Variants of a nanobody against the Streptomyces protein Sle1_047

The target, Sle1_047 (possibly a single domain of it): MPMTDGDNTNTTQDTAAKRLRDLHDYYLKHPVTGPTARRAPTTSASAPLSLATLDHIQSSVREVAEQTLAANPDAGRAPSRADAVYDWCRQQTEHADEIAQQRLESIEYRHYLEHAIRAGDTKVVRRHRCPSCGTAGLLWQQAMGRATCVNLHCARRNGGLSRSWTLAYLAYEHVAANASLKECAT

The starting nanobody: QVQLVESGGGMVQPGGSLRLSCAASGFTSSFSSLSWVRRAPGKGPEWVSDIETEFNTKYYADSVKGRFTISRDNAKNTLYLQMNSLKPEDTALYYCVKQESSGGRSKESWGQGTQVTVSS

The predicted pose of the binder on its target:
């Protein structure tokens, strides 16, 4: 076993950090297009698709850094590597109160969903239950930016309209309902 | 018990601007998301924009990105939608919607709507 130091990441876990690293690595290899685009480029004066992915990565890191400082004003400098921001947040806020830790955990889980969806993996919402009726198997509606309940009985109780939920809502519900996921900030 | 009252709709020419407001009152939960939903003639509801109240996380439908801006005044508990570069296809009844969570229980409240008409 000569190789013990080459890859110290937990890349077998499906985490926000892993998804962000995968997005960032794909962006570096394909700066004109995102991970889901596969066509000949026909660019004009408008910004290329890779700028939207870079903006997503930068905004995600900025949000985590800002919320870490809000929970711990004495936090050190955020790491230079974007995907390290989640472990840094957990380290810097390990002594924050439970409400603050749950909020940070909710942000991390929302980022997990957003990173996956930006990479074209929309099936990540399927594991979640409708907050109203509890039916598993939400469907991502890209045009709406929301996850939609497919249960017809739920729709009938809502005036015949399918209920839909933001990723932020699903992340909050997930953290609030699942004690094992509350540990992401510890 | 949550009450949502929209205002600011009206008639405007293509390329014009309007600012919608939604005054919210009533129960405050641990988490809420505020949204603008529109229903155009002959079409189903379309979720136009969302804002999460704790972290100011915003979403826009592709059809309105770059033209519409959602914002909130926390002190007034008021949601806004600034609509610029309006098009005839933006003609709709615009609703304010609040989705709340408290102790794992969800609640969804809708306002009465405000009409936006974009025509020559």
């Amino acid at each position: 076993m000569p190789m013990t130091d080459g890859d110290n990441t937990n890349t077998t876990q499906d985490t926000a950090a892993k998804r962000l690293r995968d997005l960032h690595d794909y962006y570096l290899k394909h700066p004109v297009t995102g991970p889901t685009a596969r066509r000949a480029p026909t660019t004009s004066a408008s910004a290329p698709l890779s700028l939207a992915t870079l903006d997503h990565i930068q905004s995600s890191v900025r949000e985590v850094a800002e919320q870490t400082l809000a929970a711990n004003p004495d936090a050190g400098r955020a790491p230079s590597r974007a995907d390290a921001v989640y472990d840094w947040c957990r380290q810097q806020t390990e002594h924050a109160d439970e409400i603050a830790q749950q909020r940070l955990e909710s942000i991390e889980y929302r980022h997990y969903l957003e990173h996956a969806i930006r990479a074209g993996d929309t099936k990540v919402v399927r594991r979640h239950r409708c907050p109203s009726c509890g039916t598993a198997g939400l469907l991502w509606q890209q045009a709406m930016g929301r996850a939609t309940c497919v249960n017809l009985h739920c729709a009938r109780r809502n005036g015949g309209l399918s209920r839909s939920w933001t990723l932020a809502y699903l992340a909050y519900e997930h953290v609030a309902a699942n004690a094992s996921l509350k540990e992401c900030a510890t | 018990q949550v009450q949502l009252v929209e205002s600011g709709g009206g008639m405007v020419q293509p390329g014009g601007s309007l600012r919608l407001s939604c005054a919210a009152s009533g129960f405050t939960s641990s988490f809420s998301s505020l949204s603008w939903v529109r229903r155009a003639p002959g079409k189903g509801p379309e979720w136009v924009s969302d804002i999460e109240t704790e972290f100011n996380t915003k979403y826009y439908a592709d059809s309105v990105k770059g033209r519409f801006t959602i914002s909130r005044d926390n002190a007034k508990n008021t949601l806004y939608l600034q609509m610029n570069s309006l098009k005839p296809e933006d003609t709709a009844l615009y609703y304010c919607v609040k989705q709340e969570s408290s102790g794992g229980r969800s609640k969804e409240s809708w306002g009465q709507g405000t009409q936006v008409t974009v025509s020559s």

The site centres on a target helix carrying A168, Y169, Y172 and E173, met by the binder's F31 from CDR1 and Q99 to S101 from CDR3. CDR2 reaches a second helical stretch, with target R103, I107 and R110. The binder's framework lies against target loop residues M144 and L161, while its D50 and E108 form salt bridges with target R146 and R163. Numbering is sequential along each chain and follows no antibody scheme.

All structures and binding effects here are computed, not measured. Each round makes one replacement in the template, meaning the best design so far.

The first round is S30W, and much of the affinity for the target is predicted to be lost. The binder's S30, in CDR1, only grazes target Y172, and with tryptophan there the complex has no reliable pose. The edge of this loop may have no room for an indole, though there are no new contacts to check that against.

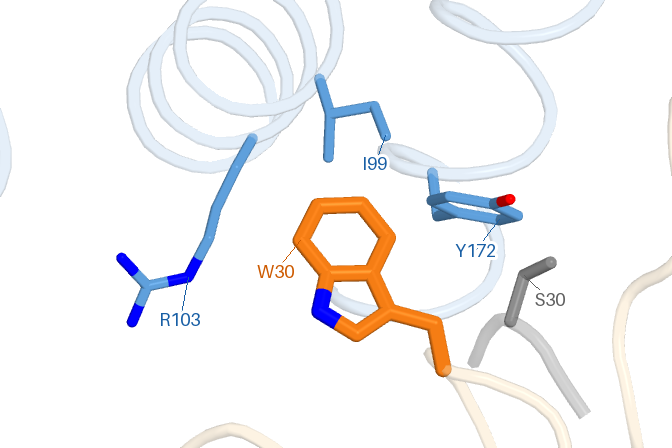
S30W near target I99, R103 and Y172, with the old side chain in gray, the new one in orange and target residues in blue. Each close-up shows one of several predicted models, with close polar atoms joined by dashes; the text counts only contacts that most of the models share.

The E54F variant probably binds more strongly, according to the prediction. In CDR2, E54 forms a salt bridge with target R103. Phenylalanine gives up the charge pair but still lies against that arginine, and its backbone hydrogen-bonds to it. An exposed salt bridge is often worth little in water, and a ring covering the arginine's long side chain may be worth more. E54F enters the template.

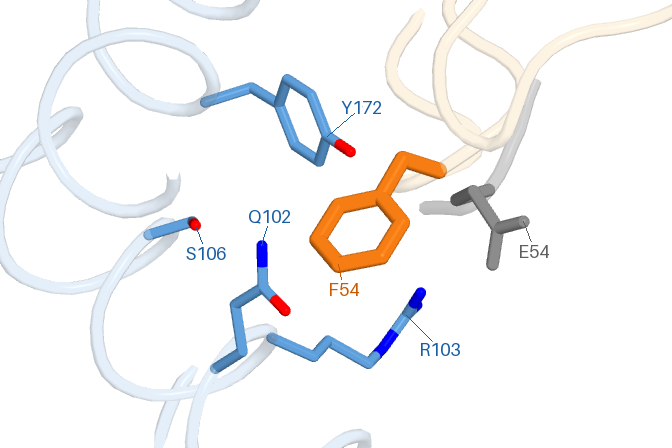
E54F with target Q102, R103, S106 and Y172.

It would seem that S30P leaves predicted affinity far lower. In this template the binder's S30 hydrogen-bonds to target Y172, whereas the proline variant cannot be placed on the target with any certainty. Proline removes the hydroxyl and restricts the backbone, which could distort CDR1 right beside F31. The serine stays.

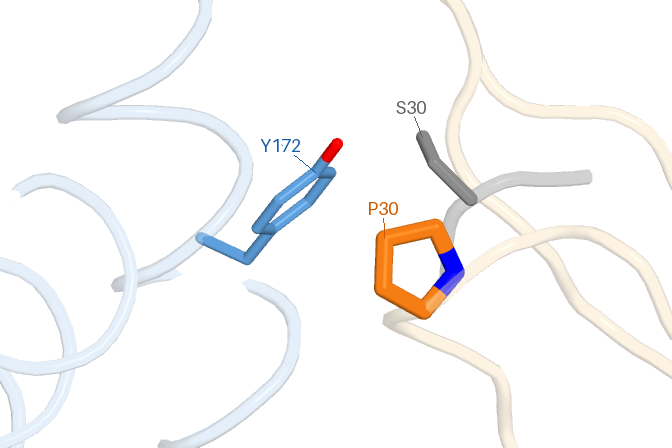
S30P beside target Y172.

In silico, Y59R should lower affinity. The binder's Y59, in CDR2, rests on target M144 and G145 and hydrogen-bonds to the backbone from A143 to G145. Arginine instead pairs with target E114, which brings its positive charge close to target R110. The binder's W47 and D50 also lose their packing against target R146 and T166. Repulsion and lost packing plausibly outweigh the new salt bridge, and the template keeps tyrosine.

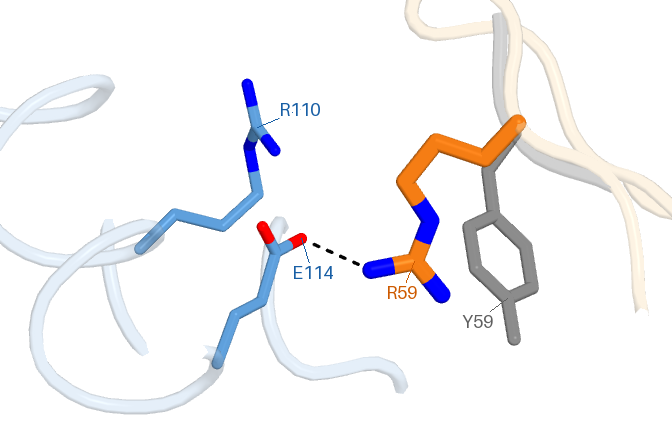
Y59R with target R110 and E114, the old binder superposed on the new pose.

Modelled binding for S101V is far weaker than for the template. In CDR3, S101 sits against target Y169 and Y172 and hydrogen-bonds to E173. With valine, no dependable pose emerges. Valine lacks the hydroxyl and adds a branch near the backbone, but whether either matters, or the surrounding loops simply fail to adjust in this template, is unclear. It is not carried forward.

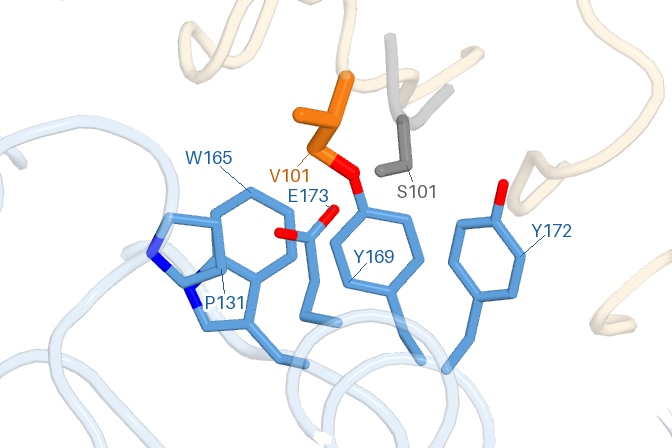
S101V among target P131, W165, Y169, Y172 and E173.

With S106A, predicted binding moves upward. The binder's S106, in CDR3, touches target P131 and W165 and hydrogen-bonds to the P131 backbone. Alanine keeps the packing without the hydroxyl, and a methyl group may be the better match for these two rings, being cheaper to take out of water. Elsewhere, binder F55 gains contact with target R110, while binder W110 leaves target L161. The template becomes E54F+S106A.

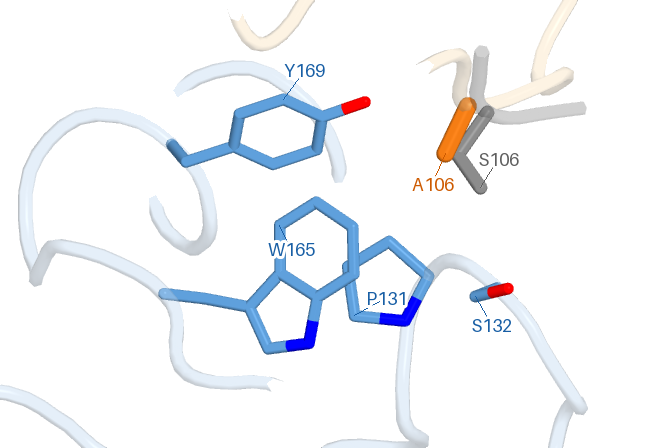
The binder's S106A with target P131, S132, W165 and Y169.

As a result of F54S, predicted affinity drops. The binder's F54 now lies against target R103, S106 and Y172, spanning both helical stretches. Serine keeps only the backbone hydrogen bond to R103, and the neighbouring F55 shifts from target R110 and A168 toward R103. Since the backbone bond survives, the ring's packing looks like the valuable part. F54 stays.

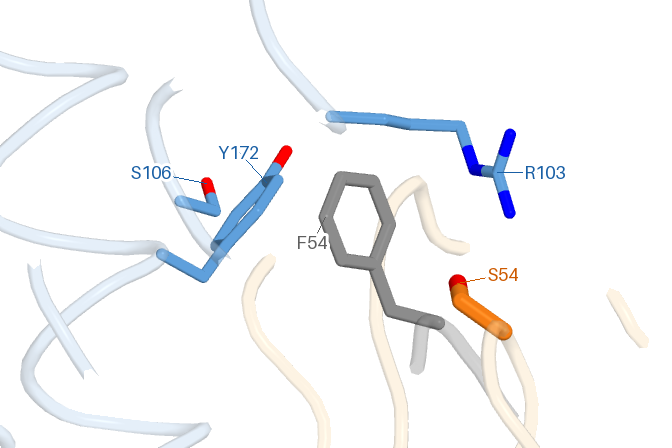
F54S with target R103, S106 and Y172.

The E52D variant is expected to bind more strongly. In CDR2, E52 presses against target A168, which the shorter aspartate hardly reaches. The gains lie further along the loop: binder T57 hydrogen-bonds to target R110, and binder Y59 trades its bond to the target M144 backbone for one to E114 and packing against T166. Drawing a carboxylate back from a nonpolar spot may let CDR2 settle better. The template is now E52D+E54F+S106A.

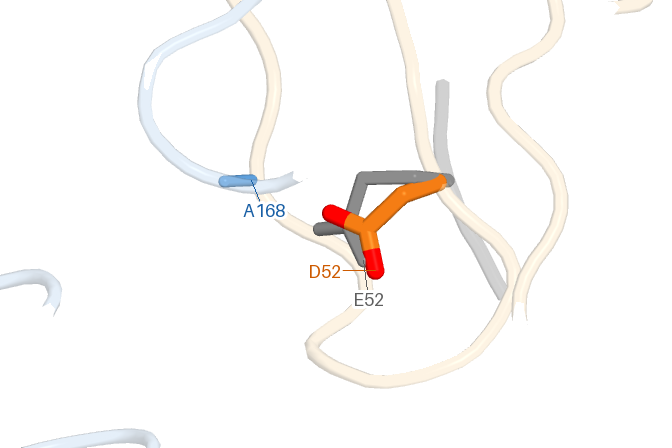
E52D beside target A168.

Y59W appears to leave computed affinity about where it was. The binder's Y59 now rests on target T166 and A168, with hydrogen bonds to E114 and the A168 backbone. Tryptophan lies instead along target A143, M144 and G145. Binder S35 gains a hydrogen bond to target R146, while binder D62 loses its backbone bond to target A143. It looks like an even trade, and the template is unchanged.

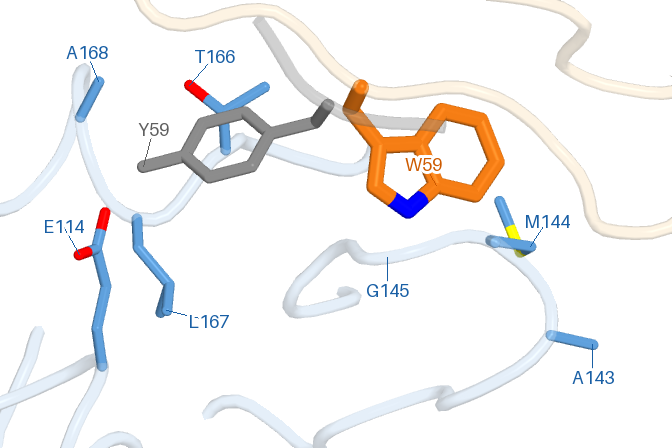
Y59W with target E114, A143 to G145 and T166 to A168.

By calculation, S30G should make little difference to affinity. Glycine, like the serine before it, only brushes target Y172. So the binder's hydroxyl seems dispensable here, and the trouble with tryptophan and proline more likely comes from bulk and backbone restriction. The template retains S30.

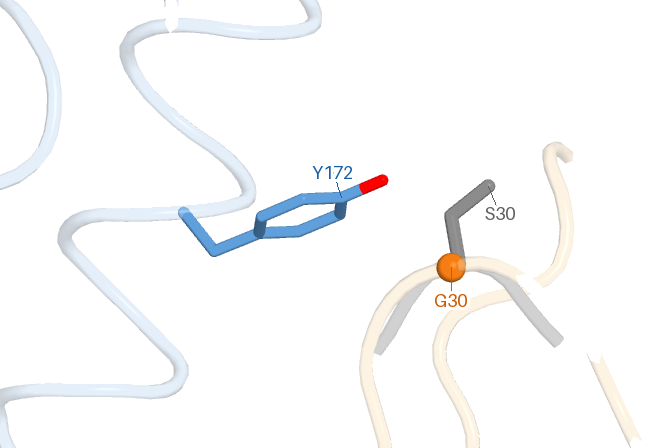
S30G beside target Y172.

Predicted binding strength for K58I seems level with the template. Neither lysine nor isoleucine at this CDR2 position makes a lasting contact with the target. Its neighbours do shift: binder Y59 leaves target E114 and T166 for the M144 backbone, and binder T57 loses its packing against target R110. These movements apparently cost little, and K58 stays.

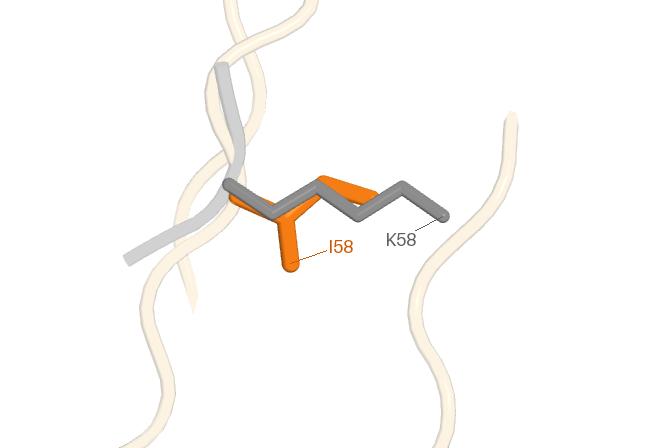
K58I, with no target residue near enough to be drawn.

For F31L, the direction of predicted binding is steeply downward. The binder's F31 covers target A168, Y169 and Y172 on the central helix, whereas leucine reaches only Y172. CDR2 also loosens, with F54 coming off target S106 and T57 off target R110. Hydrophobicity alone seems insufficient, and the patch probably needs the broad, flat face of a ring. F31 is kept.

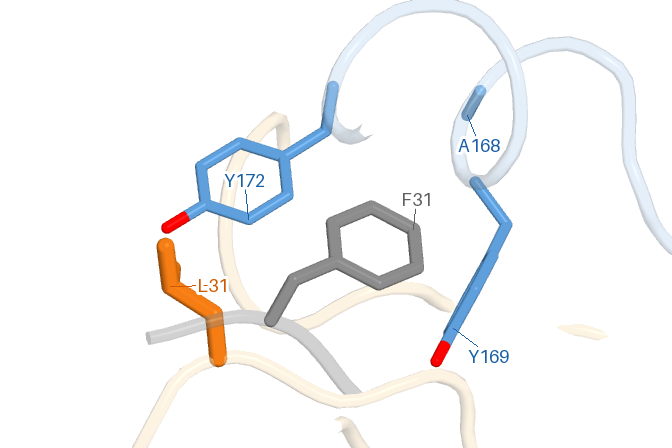
F31L against target A168, Y169 and Y172.

With F54Q, affinity is lost in the model. Glutamine still touches target Y172 but gives up the ring's contacts with target R103 and S106, including the backbone hydrogen bond. Binder F55 again slides from target R110 and A168 toward R103. Glutamate, serine and glutamine have each ranked below phenylalanine, which suggests a preference for a large nonpolar face. The template keeps it.

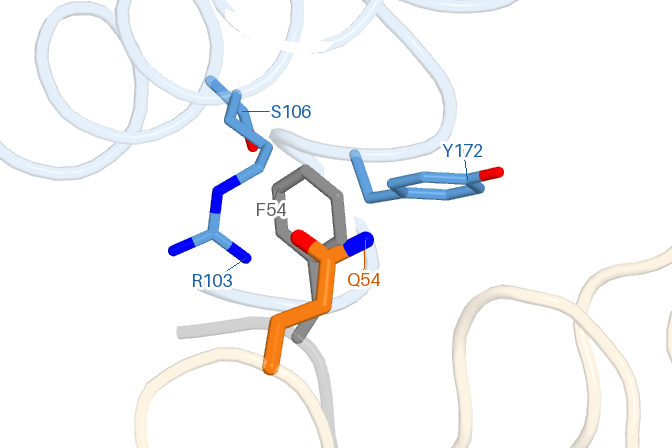
F54Q with target R103, S106 and Y172.

The D52W variant is predicted to bind far less strongly. Where the binder's D52 scarcely meets target A168, tryptophan spreads over A168, Y169 and Y172. But that is the patch binder F31 occupies, and F31 loses A168 and Y169, while binder F54 loses target S106. The indole seems to win its contacts by displacing better-placed neighbours. D52, the smallest residue tried here, remains.

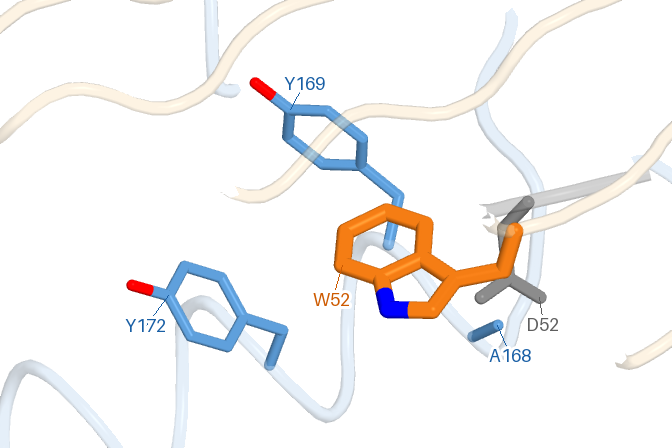
D52W against target A168, Y169 and Y172.

S101V, made this time on E52D+E54F+S106A, would seem to leave predicted affinity where it was. Valine keeps the packing against target Y169 and Y172 but lacks the serine's hydrogen bonds to Y169 and E173, and binder Y59 moves toward target A143 and M144. The same replacement fared very badly before S106A and E52D were present, so its effect appears to depend on the background. The contacts do not explain why, and no variant separates the roles of those two changes. S101 stays.

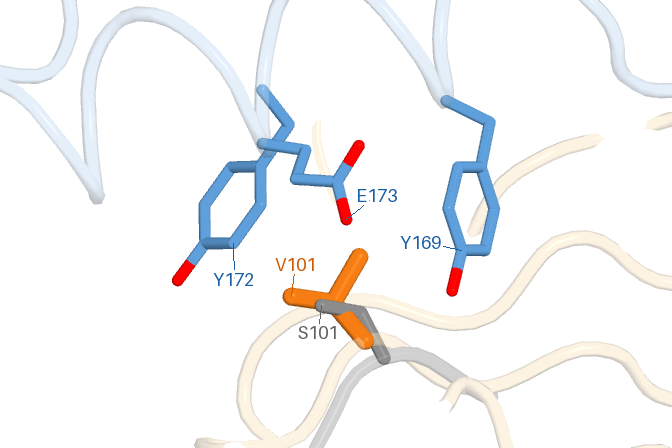
S101V with target Y169, Y172 and E173.

In silico, Y59T should not appreciably alter affinity. Threonine only skims target T166, giving up the tyrosine's contacts with target E114 and A168, and binder T57 no longer rests on target R110. Those contacts evidently matter less than they look. With both tryptophan and threonine tolerated, arginine's poorer showing points more to charge than to size, although it was tested on an earlier template. Y59 is retained.

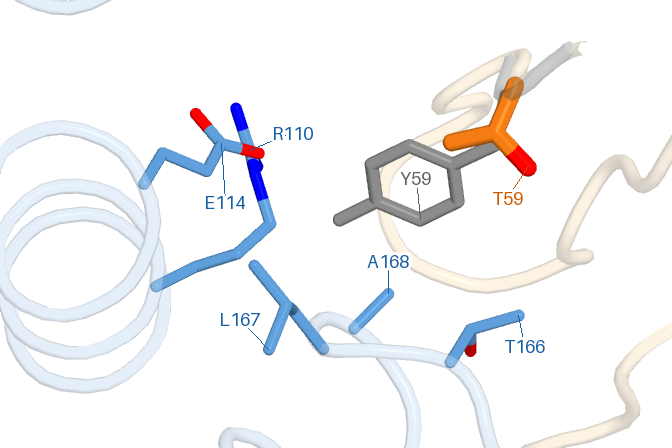
Y59T with target R110, E114 and T166 to A168.

Computed binding for E100D comes out about level with the template. This CDR3 residue hydrogen-bonds to target Y169 through its backbone, and aspartate does the same, which is presumably why shortening the side chain matters little. Binder Y59 loses its hold on target A168, and binder D62 its bond to target A143, without evident cost. The replacement is not adopted.

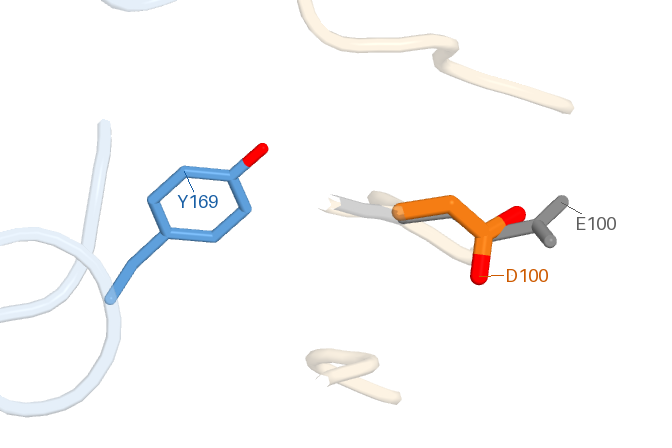
E100D beside target Y169.

The best design overall is E52D+E54F+S106A, which has a confidently modelled interface and is predicted to bind far better than the start. Its sequence: QVQLVESGGGMVQPGGSLRLSCAASGFTSSFSSLSWVRRAPGKGPEWVSDIDTFFNTKYYADSVKGRFTISRDNAKNTLYLQMNSLKPEDTALYYCVKQESSGGRAKESWGQGTQVTVSS

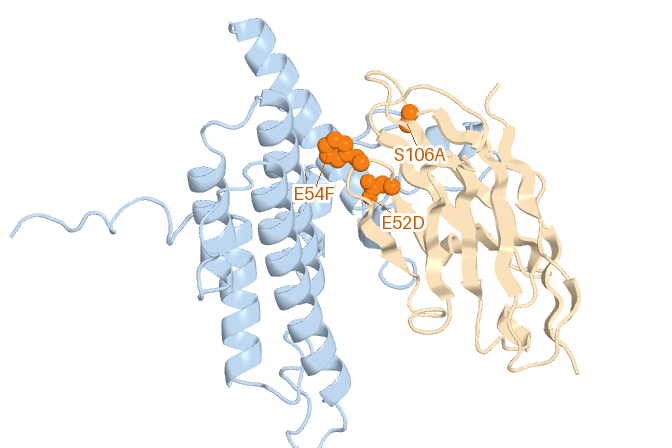
The whole final complex, with the target in pale blue, the binder in pale orange and the side chains of E52D+E54F+S106A as orange spheres.

What the predictions favor against this target is, first, aromatic cover for its helices: binder F31 over target A168, Y169 and Y172, and binder F54 across target R103, S106 and Y172. They also favor short side chains at two binder positions, aspartate at 52 beside target A168 and alanine at 106 against target P131 and W165. Binder position 30 does best with serine or glycine, and serine is the safer choice at 101, since valine is tolerated in only one of two backgrounds. The binder's W47 against target M144, Q99 against target W165 and Y169, and the salt bridges from D50 and E108 to target R146 and R163 are present at both start and finish, but no round tests them.

There is latitude in the binder for isoleucine at 58, tryptophan or threonine at 59 and aspartate at 100. The predictions argue against tryptophan or proline at 30, leucine in place of the ring at 31, bulk at 52, polar side chains at 54, and a positive charge at 59 next to target R110.